Changing a nanobody against an ArnR1-like winged helix-turn-helix protein

The target, an ArnR1-like winged helix-turn-helix domain-containing protein from a Candidatus Woesearchaeota archaeon: MKEAFKATILEFLLKKNCIGGAHTPLDRVKSCIELHSKQDKKEFEQALDELVKENWVISASKRTGKGTDTHLSLNPRTLNQISEYLRTH

The starting nanobody, numbered sequentially rather than by an antibody scheme: QVQLVESGGGLVQAGGSLRLSCGASGTDFDVIIMGWYRQASGKQRELVASINFGGLIYYADSVKGRFTISRDNAKNTVYLQMNSLKPEDTAVYYCKARVDDDDGIRDYWGQGTQVTVSS

Predicted starting complex, target first:
């Protein structure tokens, strides 16, 4: 299911136009998937790690009133690759 | 505000089938996940099935192979086809929608529909 999680992450970020400097909290992205088991949570983290390692998703820390939260956006330089991936998955 | 209306419950004999429907109405929201929970008398509410905006589906182990969730995005409606029903499936079935609007992610619940499976 890791590939399905990758597709969901990318589809949500595209749908919400979270590209480059326009980012969204990781928790909002997680809300798109019902993560019920420890295995599902592990596969989600693996899917996100792969997208970050491939430079398709930018992961950044952002200061909030309660500390630091992770925020995500799509790398604008890889949008063609992302679009092709979503066409086939 | 989002309102959820369930229908399709009732009394059925074991081995029978029912189809539940849940429609979401309101303004200015994106449906992220829709699904079904159930609560038997004296027990905690449990997730039965869900489907997200990208088509990713979850089923509880107790219903796999017997229940099928589907959706119609044009109508903001989710369906639960329940086949091979057992007395253990007797419960109030609640529709849940997780939506994204300008204020963030919010969960809405239907009022519930009774499903009773007689032996």
């Amino acid at each position: 299911m890791k590939e399905a999680f990758k597709a969901t992450i990318l589809e949500f970020l595209l749908k919400k136009n979270c590209i480059g400097g326009a980012h969204t909290p990781l928790d909002r992205v997680k809300s798109c998937i019902e993560l019920h088991s420890k295995q599902d949570k592990k596969e989600f983290e693996q899917a996100l790690d792969e997208l970050v390692k491939e430079n398709w998703v930018i992961s950044a820390s952002k200061r909030t009133g309660k500390g630091t939260d992770t925020h995500l956006s799509l790398n604008p330089r890889t949008l063609n690759q992302i679009s092709e991936y979503l066409r086939t998955h | 505000q989002v309102q959820l209306v369930e229908s399709g419950g009732g009394l059925v004999q074991a081995g029978g089938s029912l189809r539940l429907s849940c429609g979401a109405s309101g303004t200015d929201f994106d449906v992220i996940i829709m699904g079904w929970y159930r609560q038997a008398s004296g027990k905690q509410r449990e997730l039965v099935a869900s489907i997200n905006f990208g088509g990713l589906i979850y089923y509880a182990d107790s219903v796999k192979g017997r229940f099928t969730i589907s959706r119609d995005n044009a109508k903001n409606t989710v369906y639960l086809q329940m086949n091979s029903l057992k007395p253990e499936d007797t419960a109030v079935y609640y529709c849940k929608a997780r939506v994204d609007d300008d204020d963030g992610i919010r969960d809405y619940w239907g009022q519930g529909t009774q499903v009773t499976v007689s032996s």

All structures and binding changes here come from a model's prediction for each mutant, not from measurement.

1. What does Phe29→Ser do in the binder's CDR1? The mutant ranks better and becomes the incumbent. Neither side chain holds a steady contact with the target, so any benefit is probably indirect. Elsewhere, binder Leu47 now rests against target Glu34, and binder Asp100 gains a backbone hydrogen bond to target Lys16.

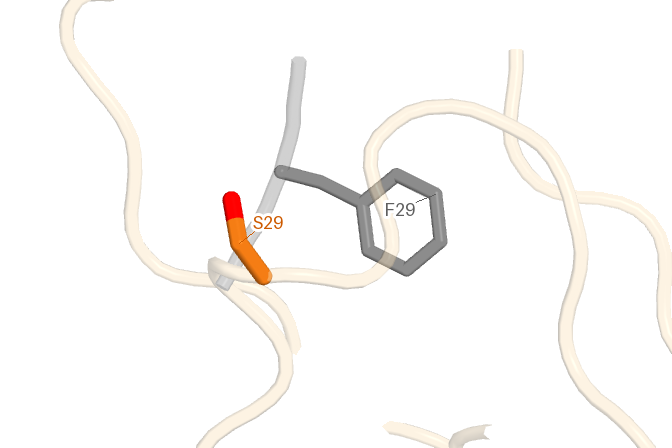
Phe29→Ser, with the old binder laid onto the new pose, the old side chain gray and the new one orange; target residues, blue in close-ups, are too distant to appear. These views use one predicted model apiece and draw its polar contacts as dashes; only those that persist from model to model count as bonds in the text.

2. How does Ile32→Arg in CDR1 fare? Predicted affinity falls sharply. Arginine keeps isoleucine's contact with target Cys32 and adds a salt bridge to Glu11, but brings its positive charge near the target's Lys15. Binder Asn52 also loses its hydrogen bond to the Cys32 backbone, and binder Phe53 leaves target Phe12. Repulsion and disturbed neighbors may outweigh the new bridge.

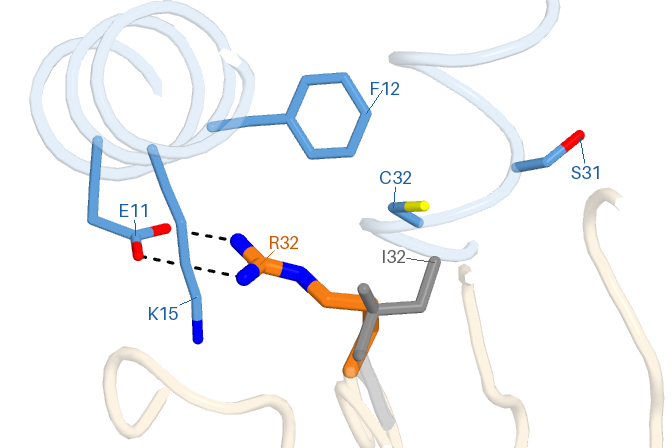
Ile32→Arg beside target Glu11, Lys15 and Cys32.

3. What follows from Asp100→Ser in CDR3? This change is expected to hurt. Aspartate lies against the target's Lys16 and Arg28 and forms salt bridges with them. Serine still hydrogen-bonds to Lys16, but a neutral hydroxyl seems a poor substitute for a negative charge in this basic patch.

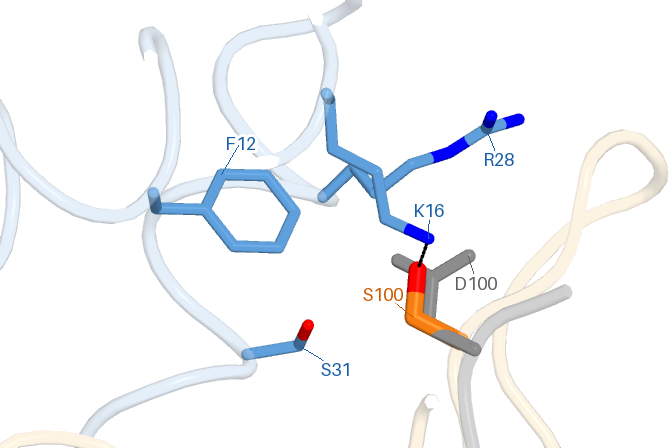
Asp100→Ser with target Lys16 and Arg28.

4. And Phe53→Tyr in CDR2? It ranks far worse. Tyrosine keeps the ring's contacts with target Glu11, Phe12, Lys15 and Cys32, and adds hydrogen bonds to the backbone of Thr8 and Phe12. Yet the contacts that binder Leu47 and Asp100 gained in the first mutant disappear. The hydroxyl may be costly to bury against this helix, even with bonding partners.

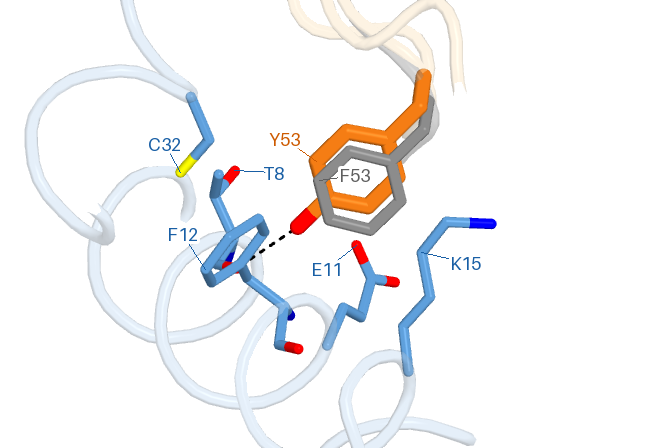
Phe53→Tyr among target Thr8, Glu11, Phe12, Lys15 and Cys32.

5. What happens with Arg98→Asn in CDR3? Predicted affinity drops steeply. Arginine leans on target Ser31 and hydrogen-bonds to its backbone, whereas asparagine makes no lasting contact. The shorter side chain probably cannot span the gap.

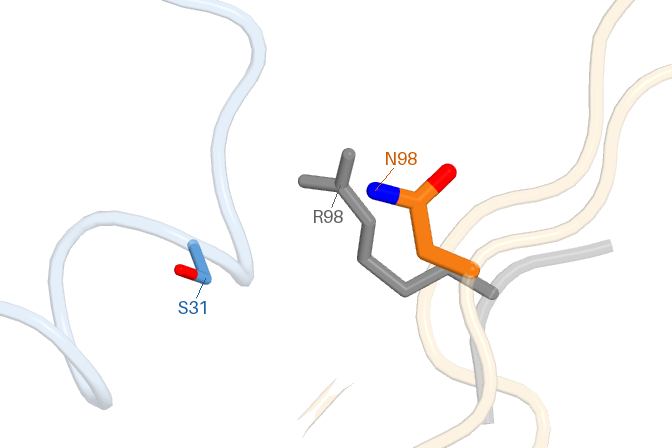
Arg98→Asn near target Ser31.

6. Where does Asp100→Gln in CDR3 rank? Far worse than the incumbent. Glutamine touches target Phe12 and Arg28 but gives up the salt bridges and all contact with Lys16. New backbone hydrogen bonds from binder Asp101 and Asp102 to Arg28 do not make up for it. As with serine, the missing charge is a likely cause, and losing Lys16 altogether may explain the larger fall.

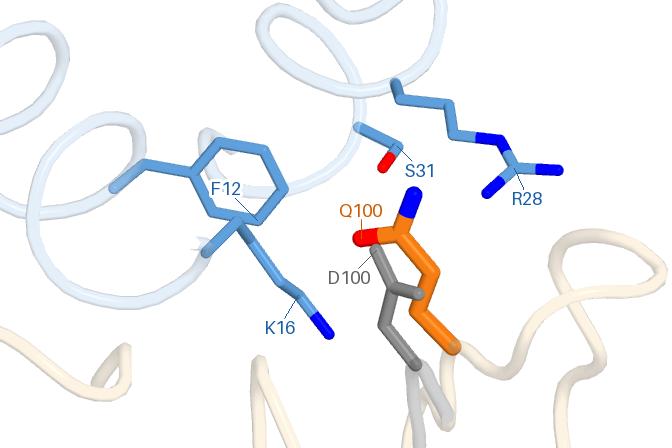
Asp100→Gln with target Phe12, Lys16 and Arg28.

7. What is the effect of Asn52→His in CDR2? It is expected to hurt badly. Histidine preserves the hydrogen bond to the target's Cys32 backbone and adds contact with Thr8 and Ile33. However, binder Phe53 loses target Cys32, and binder Leu56 loses target Ile33. Despite some gains elsewhere, the ring appears to crowd its neighbors out of place.

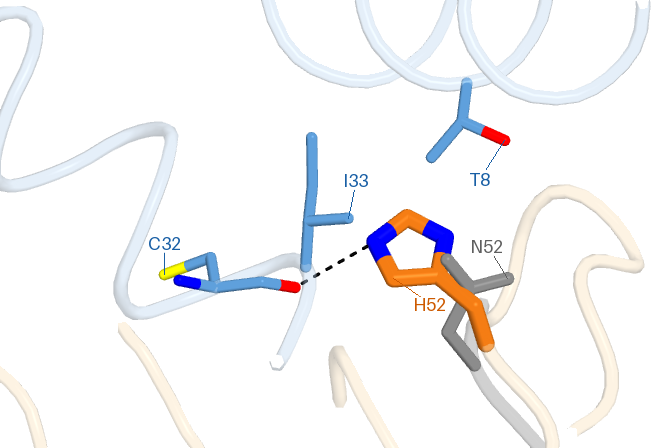
Asn52→His beside target Thr8, Cys32 and Ile33.

8. How about Ile33→Leu in CDR1? Predicted affinity rises, and the change joins Ser29 in the incumbent. Isoleucine touches target Cys32, Ile33 and Glu34, while leucine keeps only Cys32. In exchange, binder Ile32 reaches target Phe12 and Ser31, and binder Asn52 settles against Cys32. Moving the side chain's branch away from the backbone may let these neighbors fit more closely.

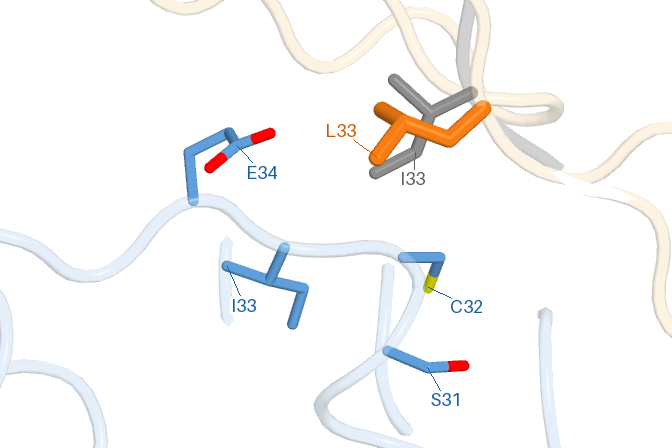
Ile33→Leu with target Ser31, Cys32, Ile33 and Glu34.

9. What comes of Ser50→Lys in CDR2? The mutant ranks worse. Serine only grazes target Glu34. Lysine forms a salt bridge with it and hydrogen-bonds to His36 and the backbone of Ile33 and Glu34 in the same loop. But binder Leu33 comes off target Cys32, and binder Leu47 and Tyr58 come off Glu34, suggesting that the polar gains cost more useful packing.

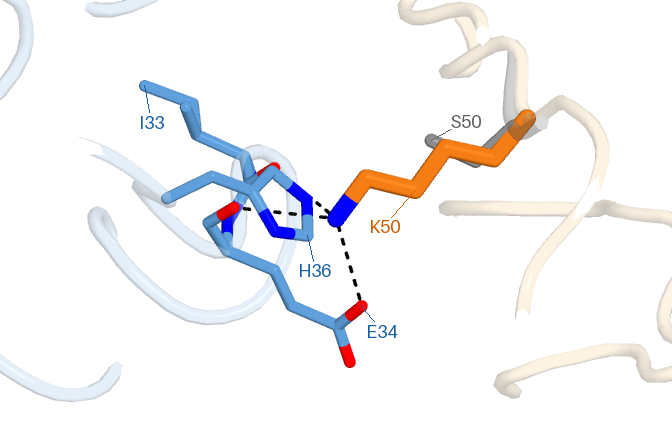
Ser50→Lys beside target Ile33, Glu34 and His36.

10. How does the design respond to Asn52→Thr in CDR2? It ranks far worse. The incumbent's asparagine nestles against target Cys32 and bonds to its backbone. The threonine mutant cannot be placed on the target with confidence, so its contacts offer no explanation.

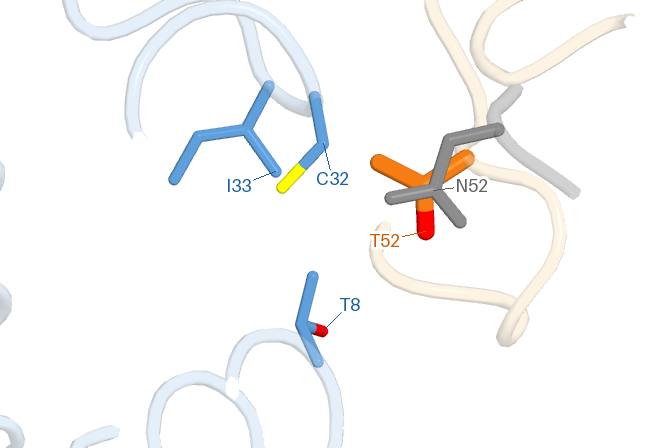
Asn52→Thr with target Thr8, Cys32 and Ile33.

11. What does Gly54→Asp bring to CDR2? Predicted affinity is essentially unchanged, and the incumbent keeps glycine. Where glycine merely brushes target Glu11, aspartate hydrogen-bonds to Thr8 and presses against Glu11. Repulsion between the acids may cancel the benefit of the new bonds.

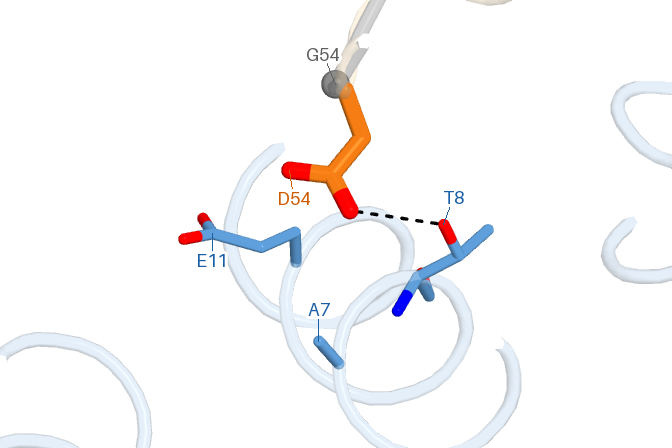
Gly54→Asp near target Thr8 and Glu11.

12. And Leu33→Phe in CDR1? A large fall in affinity is predicted. Phenylalanine contacts target Glu34 instead of Cys32, and binder Asn52 also loses its packing against Cys32. The ring is probably too bulky for a spot that accommodates isoleucine or leucine.

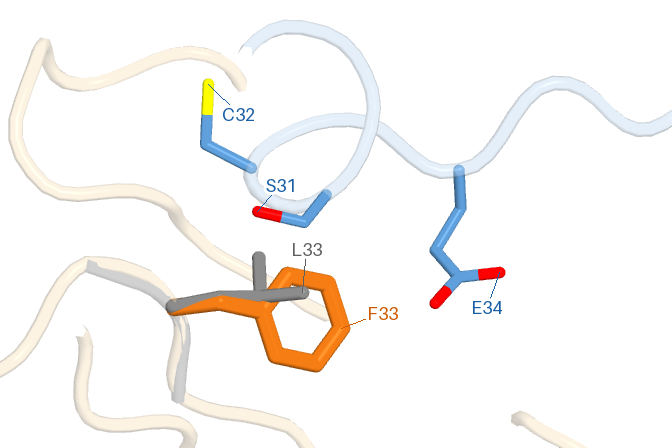
Leu33→Phe with target Ser31, Cys32 and Glu34.

13. What is the result of Arg106→Ala in CDR3? The mutant ranks about level with the incumbent and is not carried forward. Neither residue engages the target steadily, which fits the lack of effect.

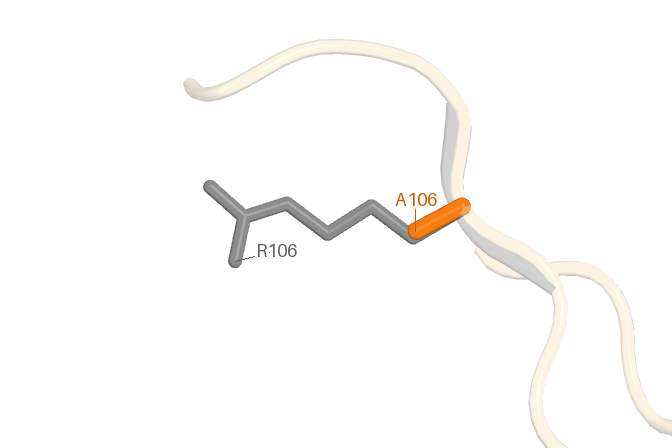
Arg106→Ala, with no target residue near enough to draw.

14. How does Arg98→Thr in CDR3 compare? It is expected to hurt. Threonine scarcely reaches target Ser31 and loses the hydrogen bond to its backbone, again suggesting that length matters. Binder Tyr58 lets go of target Glu34 and His36, while binder Tyr37 gains a hydrogen bond to Glu34. The contacts do not clearly show why the loss is milder than with asparagine.

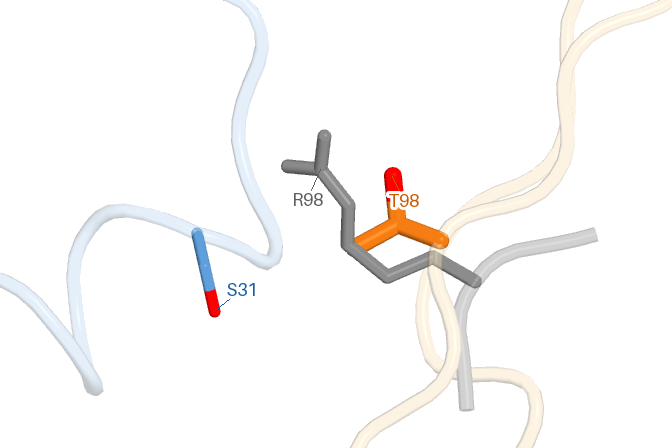
Arg98→Thr near target Ser31.

15. What happens with Phe53→Ile in CDR2? Predicted affinity falls a long way. Isoleucine retains target Lys15 and Cys32 but misses Glu11 and Phe12, and binder Leu33 slips off Cys32. Being hydrophobic is apparently not enough, and the site seems to call for the reach of a flat ring.

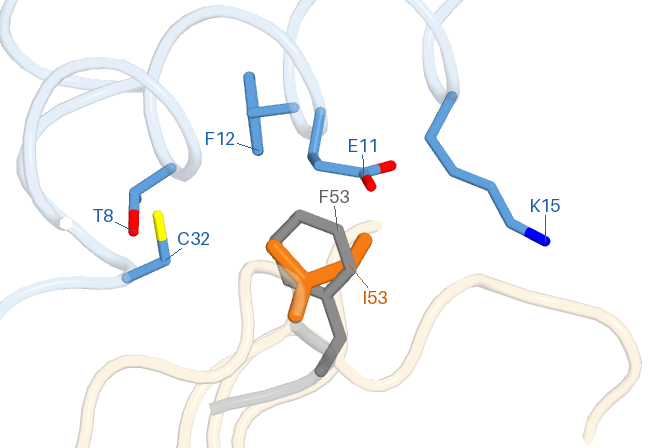
Phe53→Ile among target Glu11, Phe12, Lys15 and Cys32.

16. Where does Leu56→Ile in CDR2 leave the design? It ranks worse. Leucine touches both Phe5 in the target's first helix and Ile33 in its loop. Isoleucine keeps Phe5 and picks up Ala4 and Thr8, but loses Ile33, while binder Asn52 packs less closely against target Cys32. Linking helix and loop may be worth more than covering the helix alone.

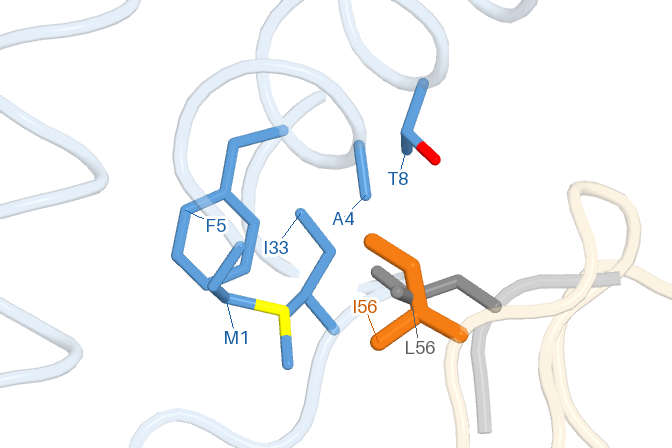
Leu56→Ile with target Ala4, Phe5, Thr8 and Ile33.

17. What does Phe53→Tyr in CDR2 do now that the incumbent carries Leu33? It is expected to hurt, though less than before. Tyrosine again keeps the ring contacts and bonds to the backbone of target Thr8 and Phe12, this time with no losses elsewhere. The contacts alone do not explain the drop, though the cost of burying a hydroxyl would fit both attempts.

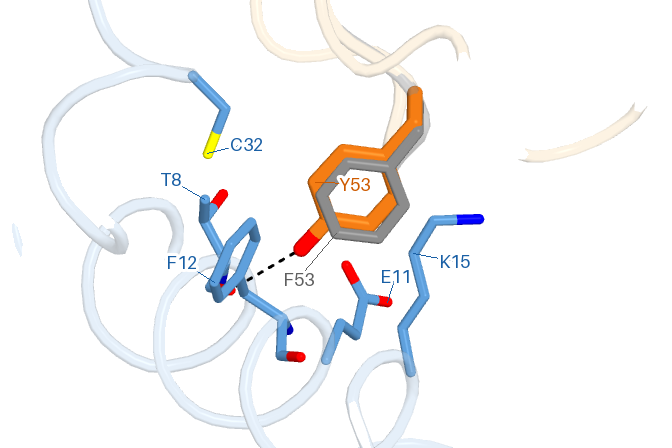
Phe53→Tyr among target Thr8, Glu11, Phe12, Lys15 and Cys32.

18. How does Asn52→Asp in CDR2 fare? Predicted affinity falls sharply. Aspartate only skims target Thr8, Cys32 and Ile33, and the hydrogen bond to the Cys32 backbone is gone. Binder Ile32 also leaves target Phe12, and binder Leu33 leaves Cys32. Aspartate has asparagine's shape but no side-chain hydrogen-bond donor. Taken with histidine and threonine, this suggests that both shape and a donor matter here.

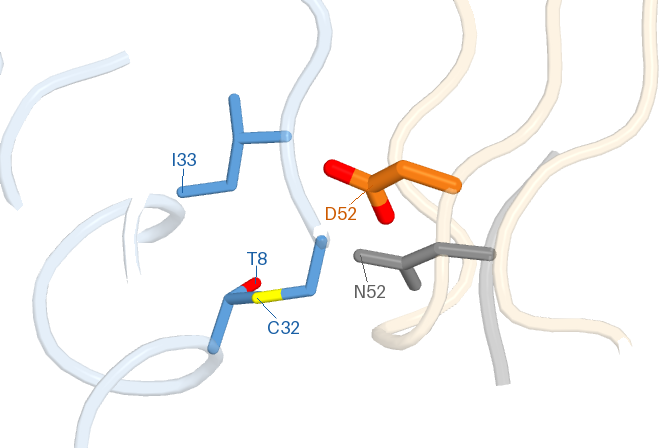
Asn52→Asp beside target Thr8, Cys32 and Ile33.

The best design overall carries Phe29→Ser + Ile33→Leu. It ranks far better than the start, and its interface is predicted with confidence.

Its sequence is: QVQLVESGGGLVQAGGSLRLSCGASGTDSDVILMGWYRQASGKQRELVASINFGGLIYYADSVKGRFTISRDNAKNTVYLQMNSLKPEDTAVYYCKARVDDDDGIRDYWGQGTQVTVSS

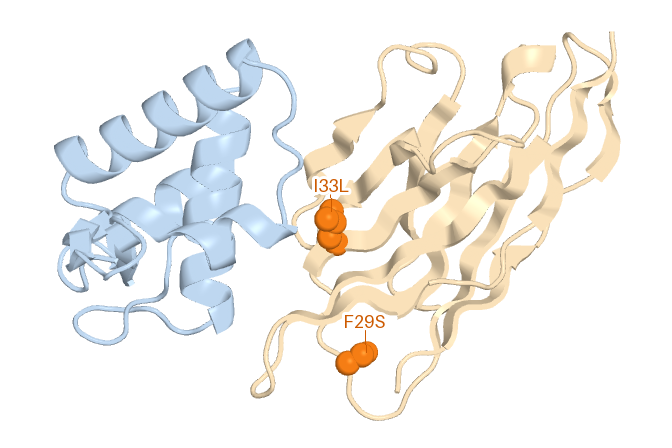
The final complex, with the target pale blue, the binder pale orange and the changed side chains, Ser29 and Leu33, as orange spheres.

What does this target want from a binder? The predictions favor a close, mostly nonpolar fit around its Cys32 and Phe12. On the binder, that means Ile32 and Leu33 for aliphatic packing, Phe53 for a plain aromatic ring, and Asn52 for a compact hydrogen bond to the Cys32 backbone. Binder Leu56 spans target Phe5 and Ile33, and the long Arg98 reaches target Ser31. A negative charge at binder position 100 suits target Lys16 and Arg28. Binder Asp30 also pairs with Lys16, and binder Leu47 and Tyr58 cover target Glu34 and His36, although these positions are untested. Away from the contacts, serine is preferred to phenylalanine at binder position 29.

The predictions argue against rings at binder positions 33 and 52, long positive side chains at 32 and 50, short ones at 98 and neutral ones at 100. They also disfavor threonine or aspartate at 52, tyrosine or isoleucine at 53, and isoleucine at 56. Above all, they favor preserving the fit around the target's Cys32 over adding hydrogen bonds or salt bridges that disturb it.